The target is YajD, a putative HNH nuclease from Bacillaceae. Its site combines a helix, the cysteine-containing loop that follows it, and a short strand with neighbouring loop residues. The binder is an antibody Fv.

Target sequence: MNIKKRCGKIGCKALIGIKETYCSQHKNYNHKRYEQIRTSTEEGRAYKRFYDTKEWKSLRYQAMLRDGFICVCCGKEAKVCDHIIPTKVRWDLRLDINNTQSLCFECHNKKTKQDKIKYNL

Starting design: VH: QVQLVQSGAEVKKPGASVKVSCKASGYTFTRSIIHWVRQAPGQGLEWVGWISGYSGKTFYAQKFRGRVTMTRDTSISTAYMELSRLRSDDTAVYYCARYVRIPNKPVRWLDPWGRGTLVTVSS VL: QAVLTQPPSVSGAPGQRVTISCTGSSSNIGGGQAVHWYQQLPGTAPKLLIYENNQRPSGVPDRFSGSKSGTSASLAITGLQAEDEADYYCQSVKNNGGPAVFGGGTQLTVL

This is the structural model for those sequences.
Amino acid sequence: MNIKKRCGKIGCKALIGIKETYCSQHKNYNHKRYEQIRTSTEEGRAYKRFYDTKEWKSLRYQAMLRDGFICVCCGKEAKVCDHIIPTKVRWDLRLDINNTQSLCFECHNKKTKQDKIKYNL
Amino acid sequence: QVQLVQSGAEVKKPGASVKVSCKASGYTFTRSIIHWVRQAPGQGLEWVGWISGYSGKTFYAQKFRGRVTMTRDTSISTAYMELSRLRSDDTAVYYCARYVRIPNKPVRWLDPWGRGTLVTVSS
Amino acid sequence: QAVLTQPPSVSGAPGQRVTISCTGSSSNIGGGQAVHWYQQLPGTAPKLLIYENNQRPSGVPDRFSGSKSGTSASLAITGLQAEDEADYYCQSVKNNGGPAVFGGGTQLTVL
């Protein structure tokens, strides 16, 4: 019984032998690059899920209360609880209140741009 | 330059209330927080609470919750601390101090301090 | 019950060096929180002396210095002068962003 399967590249319909992974057209397919893309997408979803957690919302309120709801940079009303070191750089500090500061939208936008340069984001 | 000028000394009886004022100058009052700290005779510093110049939001030490009320008047850059149901152990110098922070650093300190307001509670 | 522990008193002769310790725990200084120092001359309000562990504000002479290691901080005064006779307080915050915490204070006597 000659059982065949589809090529392992997503969207390829070529039939191959059961012991093969890719068809001849895709034998150079870079599985390592595919895994890197999949992993970065999963990390992106983890960041989004974190900001929806009760733990983050509680920390955000405590940090904003600590800061008197005042932007630490300009003294206007705070709108954002900012991670001093971005979560993409130091995920382990995401719930450390000392890695937080209250910012207005304008100062947060400036800080975000500065962080992209500083951390190559 | 930056100054905090406090109201004068007060003598009160047990059960009364006292309201201490702290007038700020040399900075934008609505862009900072005022802390209140007291010092009983011969004792160390004891934190009472803070008030935001911007929003008027407050945070009190547990010991004072229910007896302390902090308010502010932004039109005259003045913070107030009122302590009610006074006891003899409330006798202290009450200081206001400006809360200082540096962007992108987790450091917070008090500078400058007012000269203090002596509140004496005696029968 | 000060959260931060300081010796109640220290003394020194003019020209000498003295140190004042400030001992916390892993829940404050040991967790990476900065330490600040205040000088309180007799009959006056506290005045900022050292901030961010070891930084001097303008007008504070360099014979005052601060350091932090582990769960402790230290204030050093060299070339001791009579005018240094005061109470000294360390201050930090708790790791959870709680209120300011003070040491119990140290009375410095210049002999």

Heavy- and light-chain residues carry the prefixes H: and L:, target residues carry none, and numbering is sequential along each chain. All structures and effects are computed, and none has been confirmed by experiment. Each variant is built on, and compared with, the best design so far.

Variant 1 combines H:R101→T and H:K105→T in CDR-H3, and the predicted effect is positive. H:R101 hydrogen-bonds to the D67 backbone and rests against V72, whereas threonine only grazes V72. Either residue at H:105 just brushes I84. The contacts do not explain the gain, though reduced positive charge may contribute. Both mutations are carried forward.

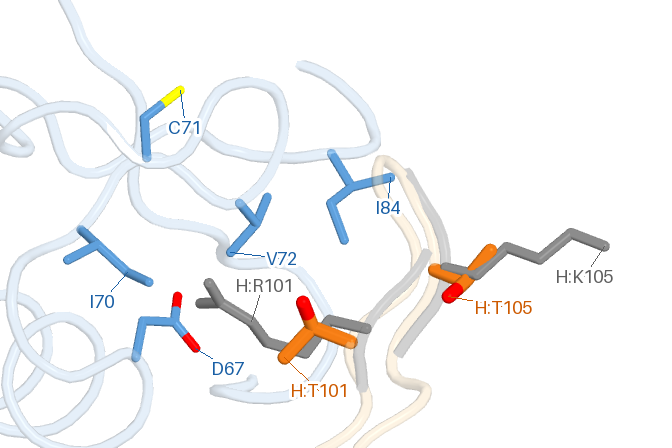
H:R101→T and H:K105→T near D67, I70, V72 and I84, with old side chains gray, new ones orange and target residues blue. Here and below, any dashes link polar atoms that lie close in one sampled model; the text goes by what most predictions agree on, which may be fewer bonds.

Variant 2, with H:R31→Y in CDR-H1, H:K57→E in CDR-H2 and L:Q55→K in CDR-L2, is predicted to bind much more weakly. H:R31 hydrogen-bonds to the backbone of C73 and C74, H:K57 lies against F69, and L:Q55 has no stable contact. The mutated antibody cannot be placed reliably, so disruption of the heavy-chain contacts is only a plausible cause.

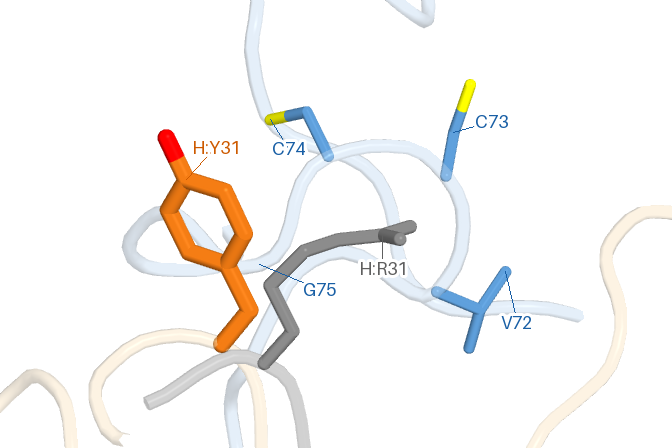
H:R31→Y beside V72, C73, C74 and G75.

Variant 3 pairs H:R31→D with H:S32→G in CDR-H1 and is predicted to be harmful. Aspartate still meets G75 but loses the hydrogen bonds to C73 and C74, probably because its short, acidic side chain cannot donate to backbone carbonyls. H:32 remains marginal to I70, and new packing of H:I33 against I70 does not compensate.

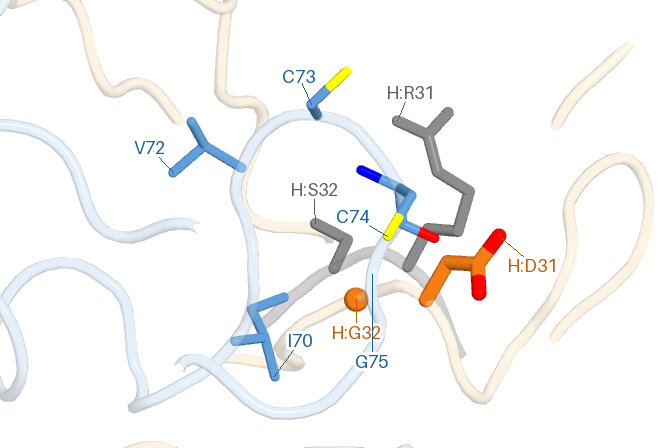
H:R31→D and H:S32→G with I70 and V72 to G75.

For variant 4, H:Y99→A in CDR-H3 with L:N95→T in CDR-L3, the predicted effect is strongly negative. Beforehand, H:Y99 leans on R66 and L:N95 only skims I97. No dependable binding pose emerges afterwards. Removing the aromatic ring may leave R66 unsupported, but the two mutations are not tested separately.

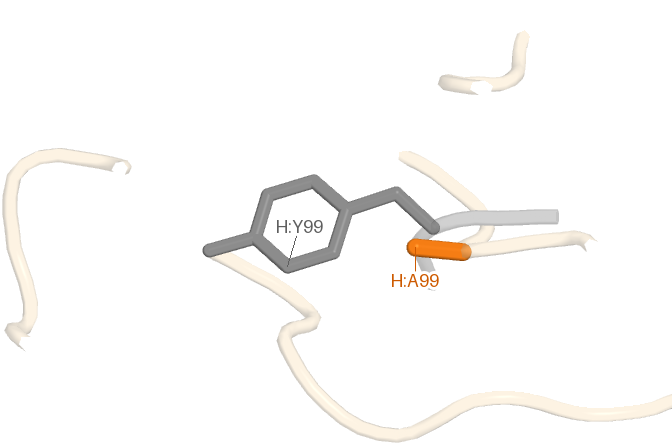
H:Y99→A, with the old binder overlaid on the new pose and no target residue close enough to draw.

Variant 5 introduces L:V93→F and L:K94→E in CDR-L3 and is predicted to bind more tightly. Neither new side chain contacts the target steadily, and the faint contact of L:K94 with I97 disappears. Elsewhere, H:I33 gains packing against I70. The benefit may be indirect, arising from loop support or overall charge. Both mutations are kept.

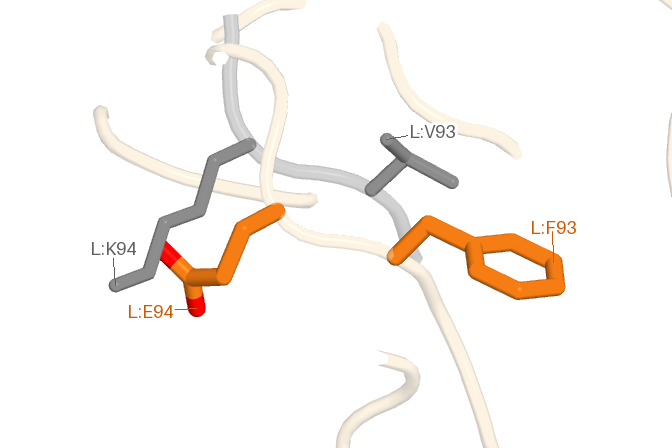
L:V93→F and L:K94→E, with no target residue within drawing range.

Variant 6 carries H:F59→Y in CDR-H2, H:Y99→E in CDR-H3 and L:G97→M in CDR-L3, a set predicted to be very harmful. In the best design so far, H:F59 covers L65, H:Y99 now hydrogen-bonds to the R66 backbone, and L:G97 lightly touches Q62, L65, R66 and I97. All three face the target helix, so a poorer fit there is plausible, although the variant's pose is too uncertain to interpret.

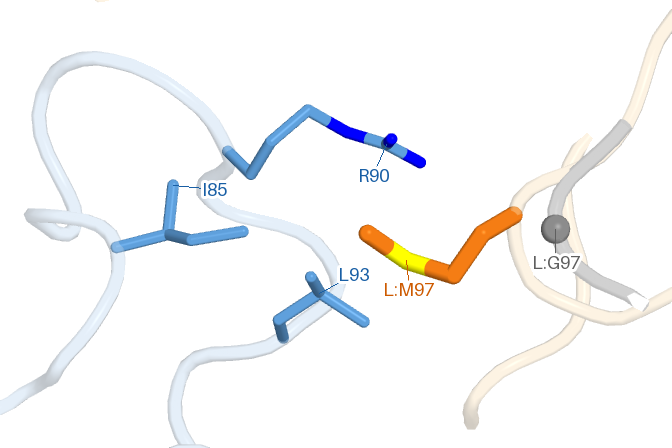
L:G97→M with I85, R90 and L93, the old binder overlaid on the new pose.

Variant 7 makes H:N104→L and H:T105→I in CDR-H3 and is predicted to bind far more weakly. H:N104 hydrogen-bonds to Q101 through both backbone and side chain. Leucine keeps the backbone bond and reaches K111, while H:105 loses its slight contact with I84 and H:Y54 gains one with G75. The added packing seems a poor substitute for the amide's polar pairing.

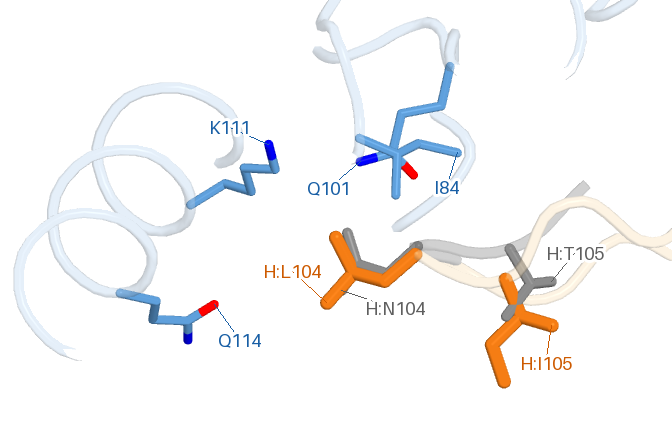
H:N104→L and H:T105→I among I84, Q101, K111 and Q114.

In variant 8, H:R31→L accompanies H:P106→T in CDR-H3, with a strongly negative predicted effect. Leucine cannot reproduce the arginine's hydrogen bonds to C73 and C74, and threonine lacks the rigid ring with which H:P106 meets N98. Either loss could matter, but the model offers no reliable complex to examine.

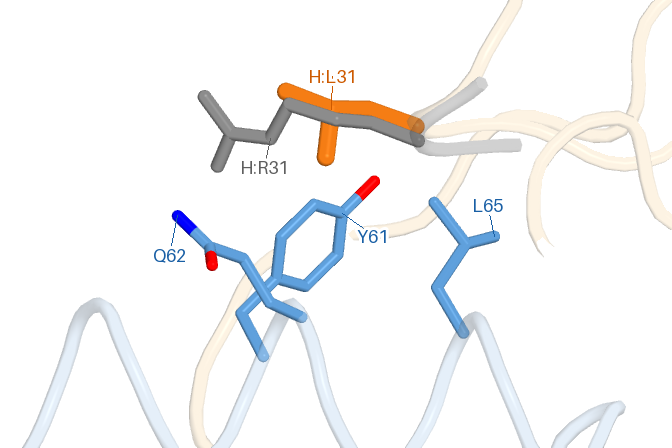
H:R31→L with Y61, Q62 and L65, the old binder superimposed on the new pose.

Variant 9 joins H:Y54→D and H:F59→I in CDR-H2 with H:P106→N and is predicted to be very harmful. H:Y54 spreads across I70, K76 and E77, whereas aspartate only grazes I70, G75 and E77 and may be repelled by the last. H:I59 and H:N106 retain the contacts with L65 and N98, respectively. H:I33 loses I70 and H:Y99 loses its bond to R66, suggesting a wider disturbance.

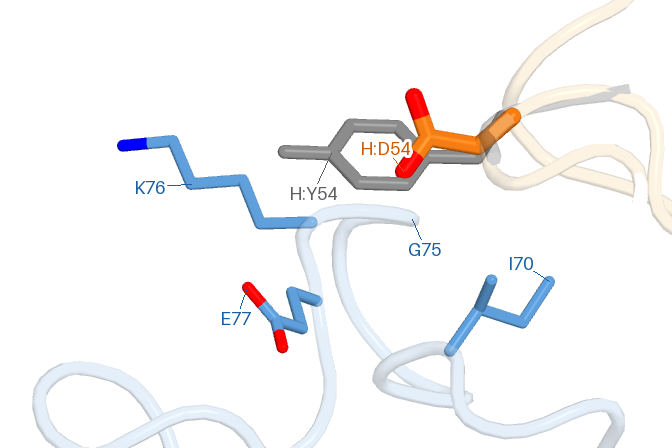
H:Y54→D facing I70, G75, K76 and E77.

Variant 10, comprising H:P106→S, L:G32→P in CDR-L1 and L:G97→A, is predicted to bind much more weakly. H:S106 still meets N98, and L:P32 keeps the backbone hydrogen bond to N98 while adding contact with I97. L:A97 no longer brushes R66 or I97. The hydrogen bonds from L:Q33 to N98 and H:R31 to C74 disappear, perhaps because exchanging glycines and prolines reshapes the loops.

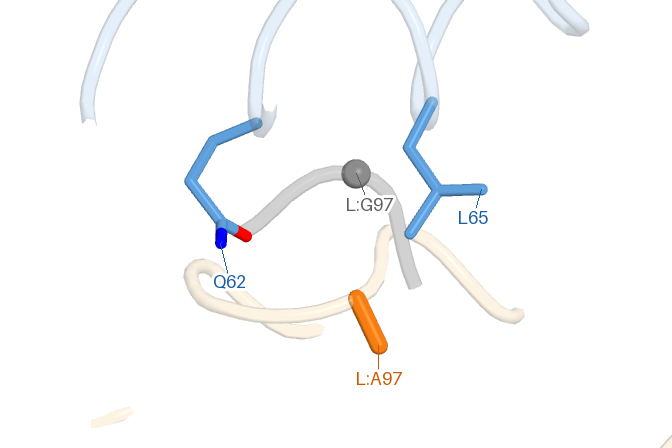
L:G97→A near Q62 and L65, the old binder overlaid on the new pose.

Variant 11 contains H:R31→Y, L:N95→I and L:G97→Y, and its predicted effect is negative. H:Y31 keeps the hydrogen bond to C74 but not to C73, and H:Y99 loses its bond to R66. L:I95 stays marginal to I97. L:Y97 settles against Y61, Q62 and L65, H:S52 gains a bond to the G68 backbone, and H:I33 trades I70 for D67. These new contacts apparently fail to offset the losses.

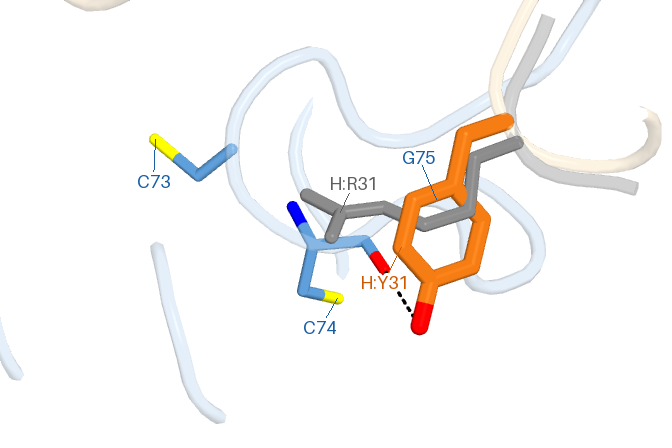
H:R31→Y against C73, C74 and G75.

Variant 12 couples H:F59→W with H:R108→T in CDR-H3 and is predicted to be very harmful. Despite their like charges, H:R108 lies along R66, and it also forms a salt bridge with D67. Threonine lacks that reach and charge, while tryptophan may be too bulky beside L65. Without a trustworthy pose, both explanations remain tentative.

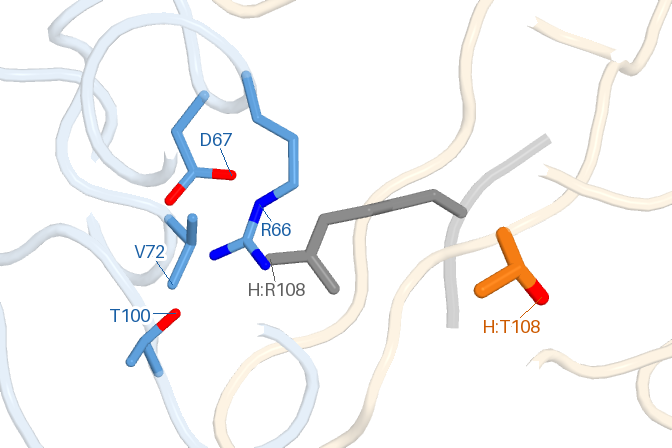
H:R108→T with R66, D67, V72 and T100.

With H:Y99→K and H:R108→N, variant 13 is predicted to bind far more weakly. Lysine preserves the hydrogen bond to the R66 backbone, but H:N108 makes no lasting contact with the target. H:I33 also loses I70, and L:Q33 its bond to N98. The loss of arginine is a likely cause, although the missing tyrosine ring may matter too.

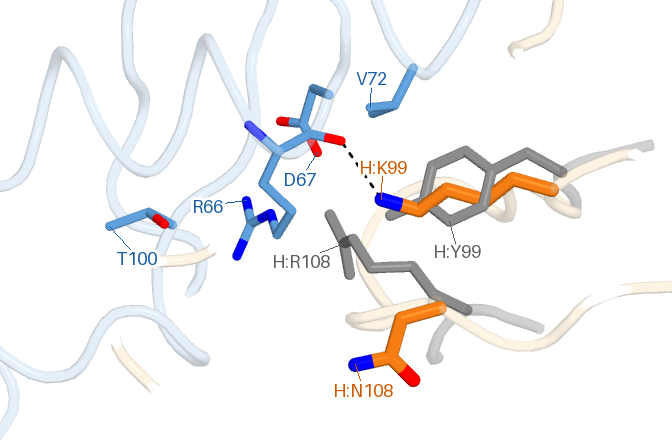
H:Y99→K and H:R108→N near R66, D67, V72 and T100.

Variant 14 combines H:F59→W with H:R108→M, and the predicted effect is strongly negative. Methionine offers a long chain that might lie along R66, but no charge for D67. The resulting pose is unreliable, and because the tryptophan substitution facing L65 is shared with variant 12, the role of charge is not isolated.

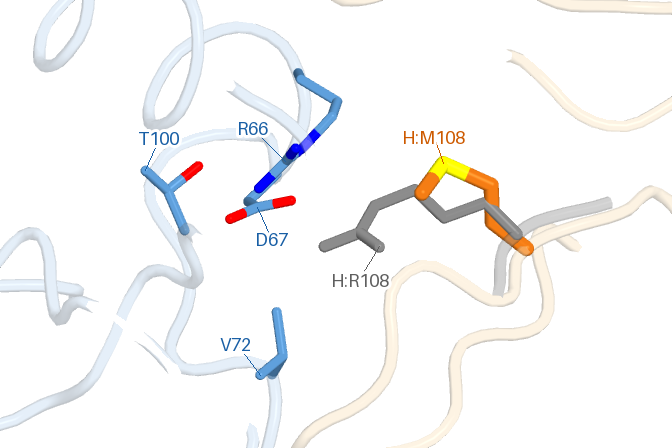
H:R108→M beside R66, D67, V72 and T100.

Variant 15, with H:S32→Y and L:G97→T, is predicted to be harmful. Tyrosine, like serine, only skims I70. Of the glycine's light contacts, threonine retains just R66, and H:I33 loses its packing against I70. The added bulk appears to disturb the fit without engaging new surface.

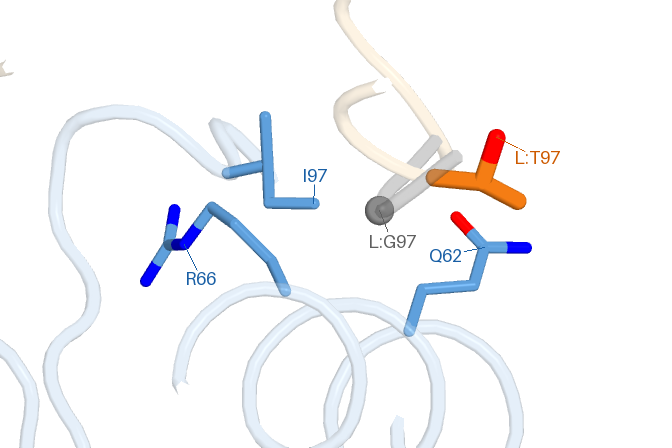
L:G97→T with Q62, R66 and I97.

Variant 16 brings together H:I33→V in CDR-H1 with the reversion H:T101→R and H:W109→Y in CDR-H3, and is predicted to bind more tightly. Where threonine only grazes V72, H:R101 rests against it, forms a salt bridge with D67 and hydrogen-bonds to the T100 backbone, despite the nearby R66. H:R108 gives up its own bridge to D67. The smaller H:V33 touches G68 and I70 only lightly, perhaps allowing the new bond from H:S52 to the G68 backbone, while H:Y54 exchanges I70 for G75. H:109 has no stable contact before or after. Since variant 1 improves while removing H:R101, the value of this arginine may depend on its neighbours. All three mutations are kept.

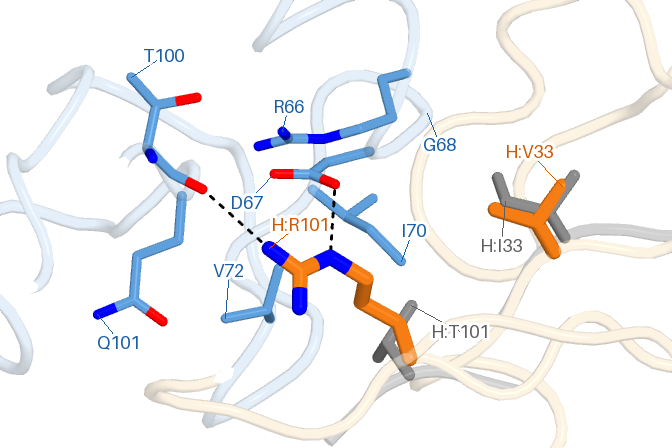
H:T101→R and H:I33→V with R66, D67, G68, I70, V72 and T100.

Variant 16 is the best design overall and is predicted to bind much more tightly than the start. It differs from the start by H:I33→V, H:K105→T, H:W109→Y, L:V93→F and L:K94→E.

Final design: VH: QVQLVQSGAEVKKPGASVKVSCKASGYTFTRSVIHWVRQAPGQGLEWVGWISGYSGKTFYAQKFRGRVTMTRDTSISTAYMELSRLRSDDTAVYYCARYVRIPNTPVRYLDPWGRGTLVTVSS VL: QAVLTQPPSVSGAPGQRVTISCTGSSSNIGGGQAVHWYQQLPGTAPKLLIYENNQRPSGVPDRFSGSKSGTSASLAITGLQAEDEADYYCQSFENNGGPAVFGGGTQLTVL

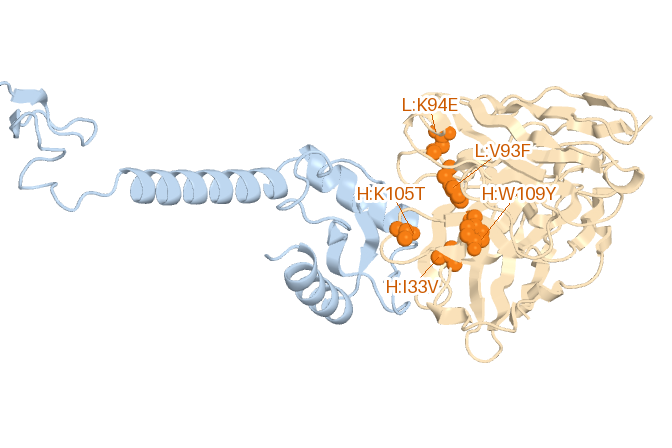
The whole final complex, with the target pale blue, the binder pale orange and side chains that differ from the start as orange spheres.

The predictions favor a binder that hydrogen-bonds to this target's exposed backbone and surrounds those bonds with aromatic packing. On the cysteine-containing loop, that means a long donor, arginine, at H:31, a small hydroxyl at H:52 and a broad ring at H:54. Along the helix, the favored arrangement has H:W50 and H:F59 over L65, H:Y99 and H:R108 at R66, and an arginine within reach of D67. Around the strand, it has an amide at H:104 for Q101, with H:P106, L:G32 and L:Q33 meeting N98.

The predictions disfavor acidic residues at H:31, H:54 or H:99, replacement of H:R108 or H:P106, anything larger than glycine at L:97, and trading hydrogen bonds for hydrophobic bulk. The retained changes lie mostly at positions with little direct contact. Because every variant changes several residues, these preferences are inferred from combinations rather than established for single mutations.